# Reading an antibody interface with MJ0572, side chain by side chain

Our target was the uncharacterized protein MJ0572 from Methanocaldococcus jannaschii.

Its sequence: MDENIKKAEYYYKKGVEVGNKGDVEKALEYFNKAIELNPFYRDAWFNKALALRILGRYEEARECFFRGLAVEKHLTHKKYNSDDEK

Our starting antibody Fv, with heavy and light chains each numbered sequentially: VH: QVQLQQSGPRLVRPSQTLSLTCAISGDSITRPLYVWSWIRQSPSRGLEWLGRTYGKDPRSNDYAVSVKSRITVNPDTSRNQFTLQLNSVTPEDTALYYCARGKINLLSVSLYFDYWGQGTLVTVSS VL: QSALTQPASVSGSPGQSITISCTGTSSDIGSGDSVSWYQQHPDKAPKVLLYEVSKRPSGVSSRFSGSKSGNTASLTISGLQAEDQADYHCSSFVGGGYDVFGGGTKLTVL

Co-folded model of the target and the binder:
């Protein structure tokens, strides 16, 4: 198992914890760390976009949302190509 | 006790702007992890989410594609309320309009509407 | 954006169980766990019954349960009672961006 993937999950969960207690700025910092370790972490991109919307940083939020969609499409495309090999 | 009280005209002429207000008591429009939405209901279309504000900067607002060119949702933090403006209305905009509070859970990247206003039936007619 | 499909009506007798389906796509119902269900009695605002697919808010009877499989979410009402006669709406919060509702289901208790 990739240690960076496990670390990314740790930071994502920390972001969720502090964010759900109302500290959205700290949550954003944790989501950024998760993304740095795993750029294909779809939910970290979506939660970063949501945190940015809550904080009023709309252009950054829009970019993060589109990156989350791009990650989602990439993961879906990879799955279907693997199924095609069967 | 969170309550959402709606107000505004019930009759609007075609091509005019539909304008409604939702006043919030028992909560703050800027409370983290809560968002404030407008949702309408008609017999032909059911419930239709129109848009939401995050309470601070309306540039962060999300709008349904179907109305994005005509809708504005404005938070007013000093009065603890938010408004709907829907421009260039037609009879197809006749509906029962609700405001609602949405609660965000970051664990599941989820949102649901836990408090609703009483509803305002808006008729668009000459 | 009316992407979710529900049956227009369902019916059942007191004491029976019924299930209402809500079908979307891999982008909404099939993505994540942000499915909610609302009960609406005549001339009343909707009231949340379930959120996050299967969670019940405080005060909602355990007779209401939810699940999903693939692109279809389901609301099950067990032990039907006369007061369950209402409209039922599903919704999904998509990717942290927008909300989509189903067309609604009228439940008749015979």
């Amino acid at each position: 198992m990739d240690e960076n993937i496990k670390k990314a999950e740790y930071y994502y969960k920390k972001g969720v914890e502090v964010g759900n207690k109302g500290d959205v700025e700290k949550a954003l910092e944790y989501f950024n760390k998760a993304i740095e370790l795993n750029p294909f972490y779809r939910d970290a991109w979506f939660n970063k976009a949501l945190a940015l919307r809550i904080l009023g940083r709309y252009e950054e939020a829009r970019e993060c949302f589109f990156r989350g969609l791009a990650v989602e499409k990439h993961l879906t495309h990879k799955k279907y190509n693997s199924d095609d090999e069967k | 006790q969170v309550q959402l009280q709606q107000s505004g005209p019930r009759l609007v002429r075609p091509s005019q702007t539909l304008s409604l207000t939702c006043a919030i008591s028992g909560d703050s429009i800027t409370r983290p992890l809560y968002v404030w939405s407008w949702i309408r209901q008609s017999p032909s279309r059911g419930l239709e989410w129109l848009g939401r504000t995050y309470g601070k900067d309306p540039r962060s607002n999300d709008y349904a594609v179907s109305v994005k060119s005509r809708i504005t949702v404005n938070p007013d933090t000093s009065r603890n309320q938010f408004t709907l403006q829907l421009n260039s209305v037609t009879p197809e905009d006749t509906a029962l309009y609700y405001c609602a509070r949405g609660k965000i859970n970051l664990l599941s990247v989820s949102l649901y509407f836990d408090y609703w206003g009483q509803g305002t039936l808006v008729t668009v007619s000459s | 954006q009316s992407a979710l499909t529900q049956p227009a009506s369902v019916s059942g007798s007191p004491g029976q169980s019924i299930t209402i389906s809500c079908t979307g796509t891999s982008s909404d119902i099939g993505s994540g766990d942000s499915v909610s269900w609302y009960q609406q009695h005549p001339d009343k605002a909707p009231k949340v019954l379930l959120y996050e697919v299967s969670k019940r808010p405080s005060g909602v009877s355990s007779r209401f349960s939810g699940s999903k499989s693939g692109n279809t979410a389901s609301l099950t009402i067990s032990g039907l009672q006369a007061e369950d006669q209402a409209d039922y709406h599903c919704s999904s919060f998509v990717g942290g961006g927008y909300d989509v509702f189903g067309g609604g289901t009228k439940l008749t208790v015979l």

However plausible they seem, the structures and binding effects here were all predicted, never measured.

## Round 1: light G97→I

The starting design was our first template, meaning the best design so far. We began with light G97→I in CDR-L3, where glycine only grazed target R53 and F65. Introduced into the binder, this replacement gave a predicted affinity that was probably compromised. No reliable pose emerged to tell us why, and we kept the template.

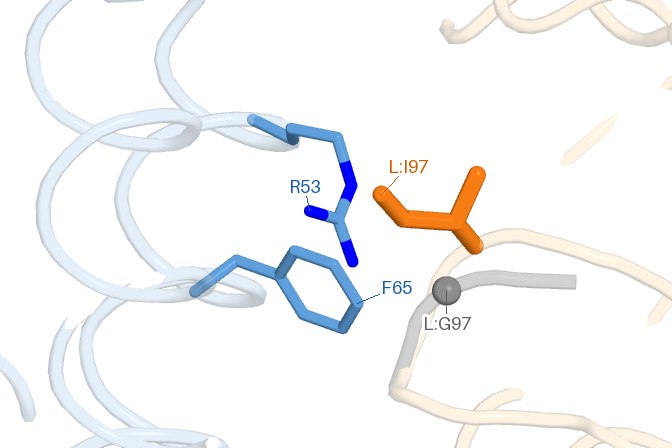
Light G97→I beside target R53 and F65, with the old residue in gray, the new in orange and the target's in blue. The close-ups each come from a single predicted structure, whose polar contacts are dashed; a bond that most other predictions lack is treated as absent in the text.

## Round 2: heavy K56→V

Next came heavy K56→V in CDR-H2, at a lysine with no lasting target contact. The variant was set against the template, and its predicted binding was practically indistinguishable. Valine made no lasting contact either, so despite small shifts elsewhere, this position seemed to matter little. Lysine stayed.

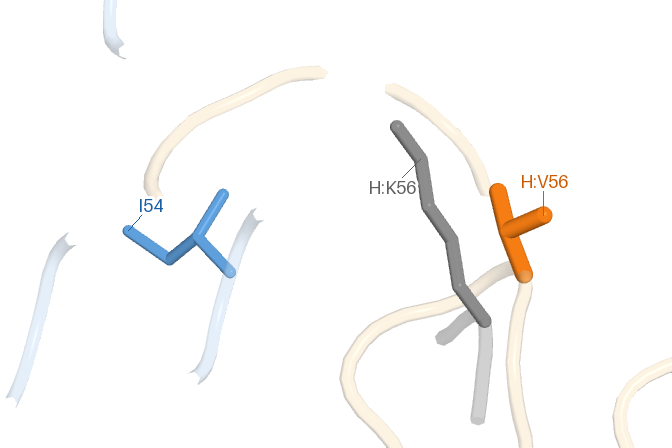
Heavy K56→V, shown with target I54.

## Round 3: heavy L107→M

In CDR-H3, heavy L107→M changed a leucine that rested against target V16. Taken on its own, the replacement appeared to disfavor modeled binding. The complex could not be placed with confidence, so a poor fit for the longer side chain was only a guess. We retained leucine.

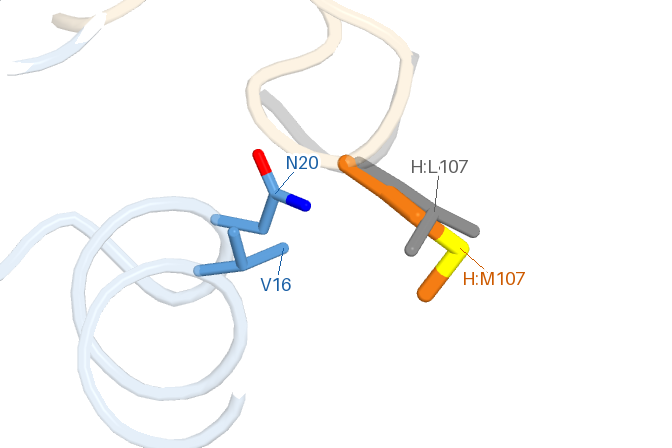
Heavy L107→M near target V16 and N20.

## Round 4: heavy R59→I

Back in CDR-H2, heavy R59→I removed an arginine that brushed target Y58. Modeling suggested that, upon this replacement, the binder lost affinity for the target. A charged side chain had become a hydrophobic one, but without a trustworthy pose the loss went unexplained. The template stood.

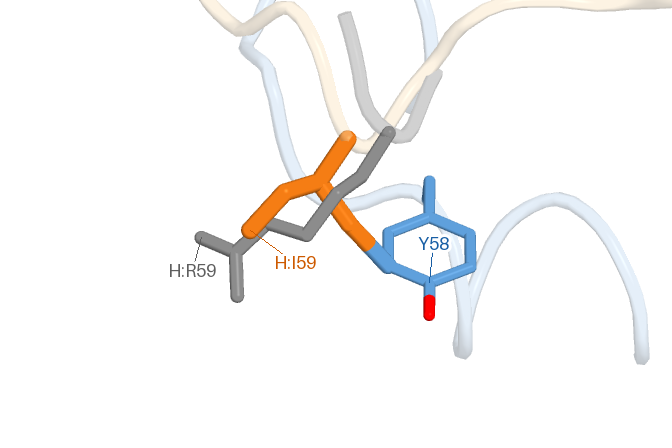
Heavy R59→I beside target Y58.

## Round 5: light S31→Y

Light S31→Y put an aromatic ring in CDR-L1, where serine had hydrogen-bonded to target E72. As a variant of the template, it was predicted to be a weaker binder. Perhaps tyrosine was too bulky, though we had no dependable structure to check that against. Serine remained.

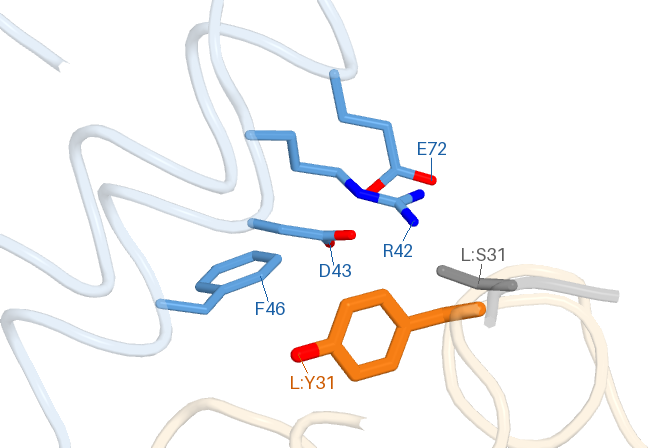
Light S31→Y among target R42, D43, F46 and E72.

## Round 6: heavy D57→N/light G95→R

Here two replacements arrived together, heavy D57→N/light G95→R. The CDR-H2 aspartate had scarcely reached target G56, and the CDR-L3 glycine had skimmed target F46 and F65. One would have expected this variant, compared with the template, to bind more tightly, and it became our new template.

Heavy N57 lay against target G56 and hydrogen-bonded to its backbone. Light R95 leaned on target F46 and formed a salt bridge with E72, although it also approached the positive charge of target R42. Elsewhere, heavy I104 reached target I54, while the losses included the bond from light S31 to target E72. Either replacement might have supplied the gain; we could not separate them.

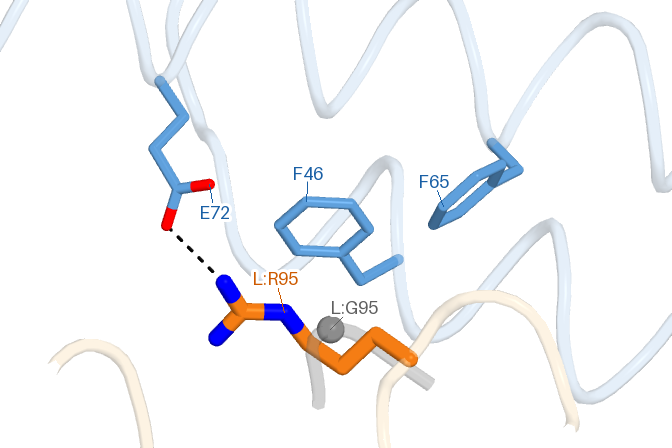
Light G95→R with target F46, F65 and E72.

## Round 7: heavy L106→F

Heavy L106→F enlarged a CDR-H3 residue that sat against target V16, G19, N47 and L50, its backbone hydrogen-bonded to N20 and N47. Introduced into the binder, it gave a greatly improved predicted affinity, and we carried it forward.

What had the ring added? It kept all those contacts and also pressed against target N20, F31, A51 and I54. The likely explanation was that phenylalanine filled a largely hydrophobic pocket between helices, one that leucine had only partly occupied, without disturbing the backbone bonds.

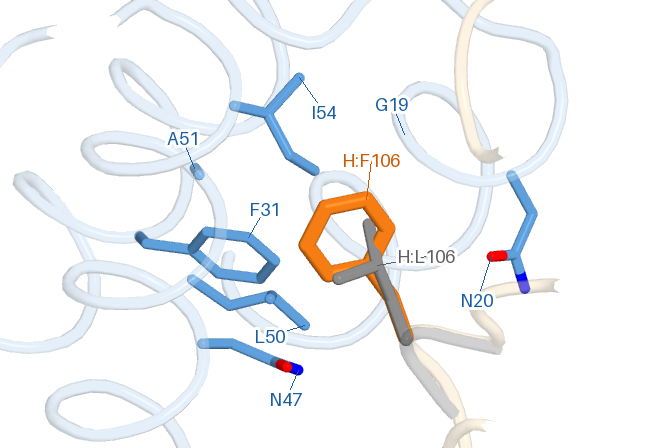
Heavy L106→F among target G19, N20, F31, N47, L50, A51 and I54.

## Round 8: heavy N105→L

Next door, heavy N105→L removed an amide that hydrogen-bonded to target N20. Set against the template, the variant showed about the same computed binding. Leucine made only glancing contact with target N20 and L50. Heavy D62 lost its salt bridge to target R53 and heavy F106 its backbone bond to target N47, while heavy N57 gained a bond to the backbone of target I54. Gains and losses may have balanced, and asparagine stayed.

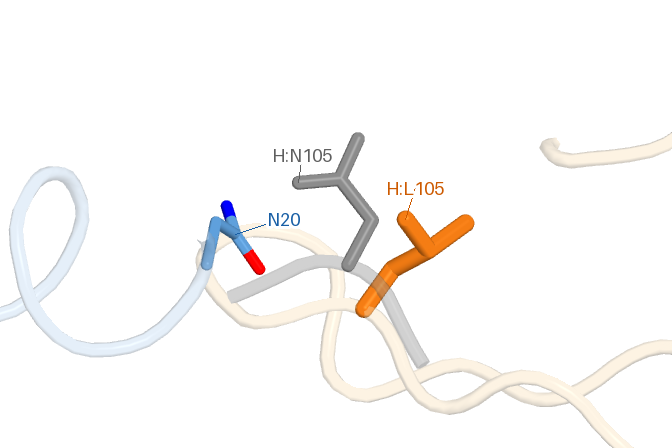
Heavy N105→L beside target N20.

## Round 9: heavy L107→F/light S31→Q

In heavy L107→F/light S31→Q, the leucine had been touching target V16, while the serine by now only brushed target R42 and E72. Taken as a pair, the replacements appeared to disfavor predicted binding, and neither was kept.

Phenylalanine still met only target V16. Glutamine hydrogen-bonded to target R42 and lay against E72, while heavy V109 lost touch with target N47. These contacts did not readily explain the decline, nor tell us which replacement caused it.

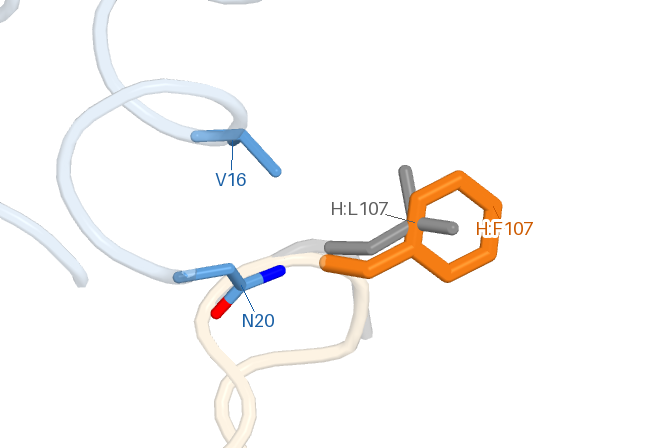
Heavy L107→F near target V16 and N20.

## Round 10: heavy Y54→F

Heavy Y54→F took just the hydroxyl from a CDR-H2 tyrosine lying against target R53 and I54. Modeling suggested that the binder lost a great deal of affinity, so tyrosine stayed.

The ring kept both partners, and its loop even gained contacts with target Y58. However, light G96 lost its backbone bond to target R53, and CDR-H3 lost some packing against target N20 and N47. The hydroxyl may have helped organize the polar surroundings of target R53, but it had shown no target hydrogen bond in this template, so the size of the loss remained puzzling.

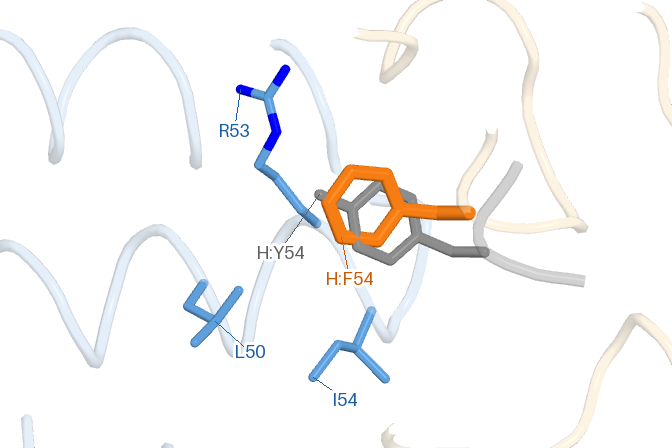
Heavy Y54→F with target L50, R53 and I54.

## Round 11: light G97→I

Light G97→I came up again, with the glycine now grazing only target R53. As a variant of this template, it was predicted to be a slightly stronger binder, and we adopted it.

Isoleucine settled against target R53 and F65. Heavy Y54 gained contact with target L50 and a hydrogen bond to R53, and light R95 reached target L69. The same replacement had probably hurt in round 1, so the intervening changes may have positioned the loop to use the added bulk.

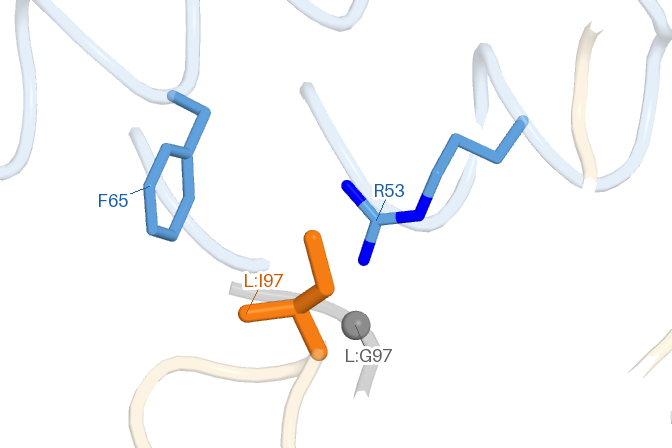
Light G97→I beside target R53 and F65.

## Round 12: heavy L107→G

Heavy L107→G stripped away the side chain resting on target V16. One would have expected this variant to bind about as tightly as the template. The glycine backbone hydrogen-bonded to target Y12 and N47, perhaps offsetting the lost packing and the lost bond between heavy Y54 and target R53. We stayed with leucine.

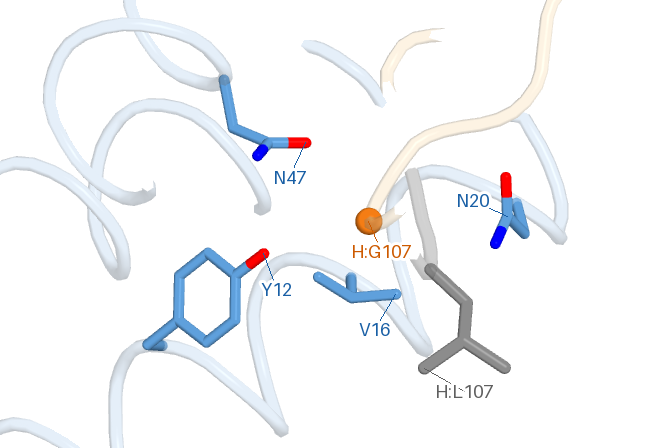
Heavy L107→G with target Y12, V16, N20 and N47.

## Round 13: light R95→V

Light R95→V exchanged an arginine that touched target F46, F65 and L69, paired with E72 and sat near R42. Introduced into the binder, valine left the predicted affinity essentially conserved. It nestled against target F46, L50 and F65. Apparently the salt bridge was dispensable, perhaps because nearby repulsion had offset its value. The template kept arginine.

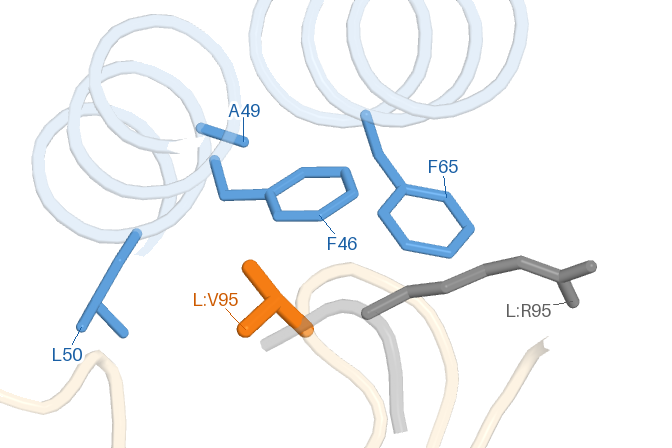
Light R95→V with target F46, A49, L50 and F65, the old binder superimposed on the new pose.

## Round 14: heavy F106→Y

Heavy F106→Y added a hydroxyl to the ring in the pocket around target F31, A51 and I54. The variant was set against the template, and its computed binding was far inferior. Tyrosine retained most contacts and added a backbone bond to target Y12, but lost target I54. Most likely, the pocket could not comfortably bury an extra polar group. Phenylalanine stayed.

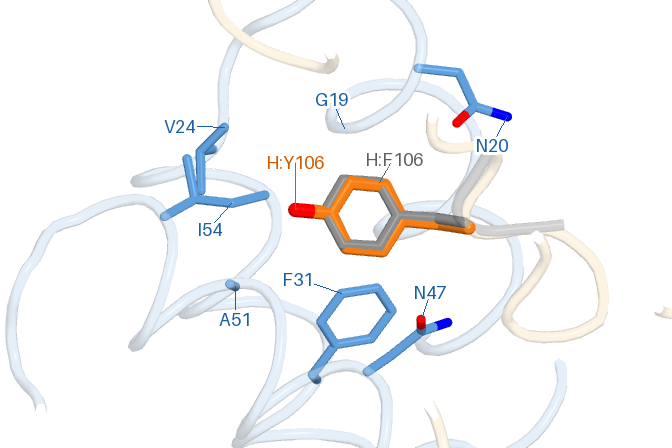
Heavy F106→Y among target G19, N20, V24, F31, N47, A51 and I54.

## What the predictions favored

The best design was the template from round 11, carrying heavy D57→N/heavy L106→F/light G95→R/light G97→I. It was predicted to bind far better than the start, with a confidently modeled interface.

Its sequence: VH: QVQLQQSGPRLVRPSQTLSLTCAISGDSITRPLYVWSWIRQSPSRGLEWLGRTYGKNPRSNDYAVSVKSRITVNPDTSRNQFTLQLNSVTPEDTALYYCARGKINFLSVSLYFDYWGQGTLVTVSS VL: QSALTQPASVSGSPGQSITISCTGTSSDIGSGDSVSWYQQHPDKAPKVLLYEVSKRPSGVSSRFSGSKSGNTASLTISGLQAEDQADYHCSSFVRGIYDVFGGGTKLTVL

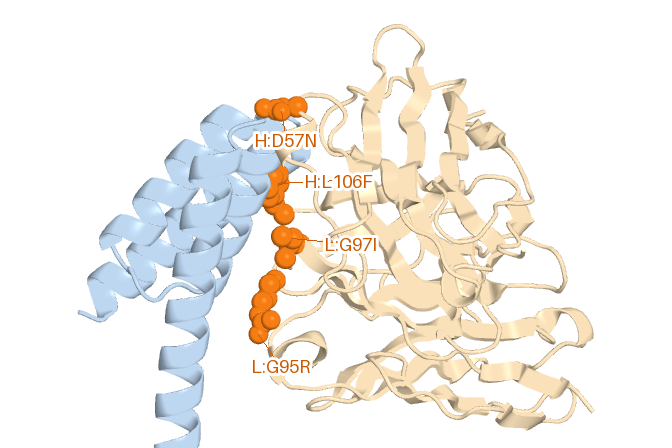
The whole final complex, with the target pale blue, the binder pale orange and side chains that differ from the start as orange spheres.

So what did this target want? Above all, the predictions favored phenylalanine at heavy 106, in the pocket around target F31, and tyrosine at heavy 54, beside target R53. That arginine was also held by heavy D62 and the backbone of light G96. Packing near target F46 and F65 looked useful: arginine or valine served at light 95, and isoleucine at light 97 helped slightly, though only in the later template. Asparagine at heavy 57 offered a bond to the target backbone but was never tested alone.

The predictions argued against methionine at heavy 107, where even glycine sufficed, against tyrosine at light 31 and against isoleucine at heavy 59. Their strongest warnings each concerned a single hydroxyl: adding one at heavy 106, or removing one at heavy 54.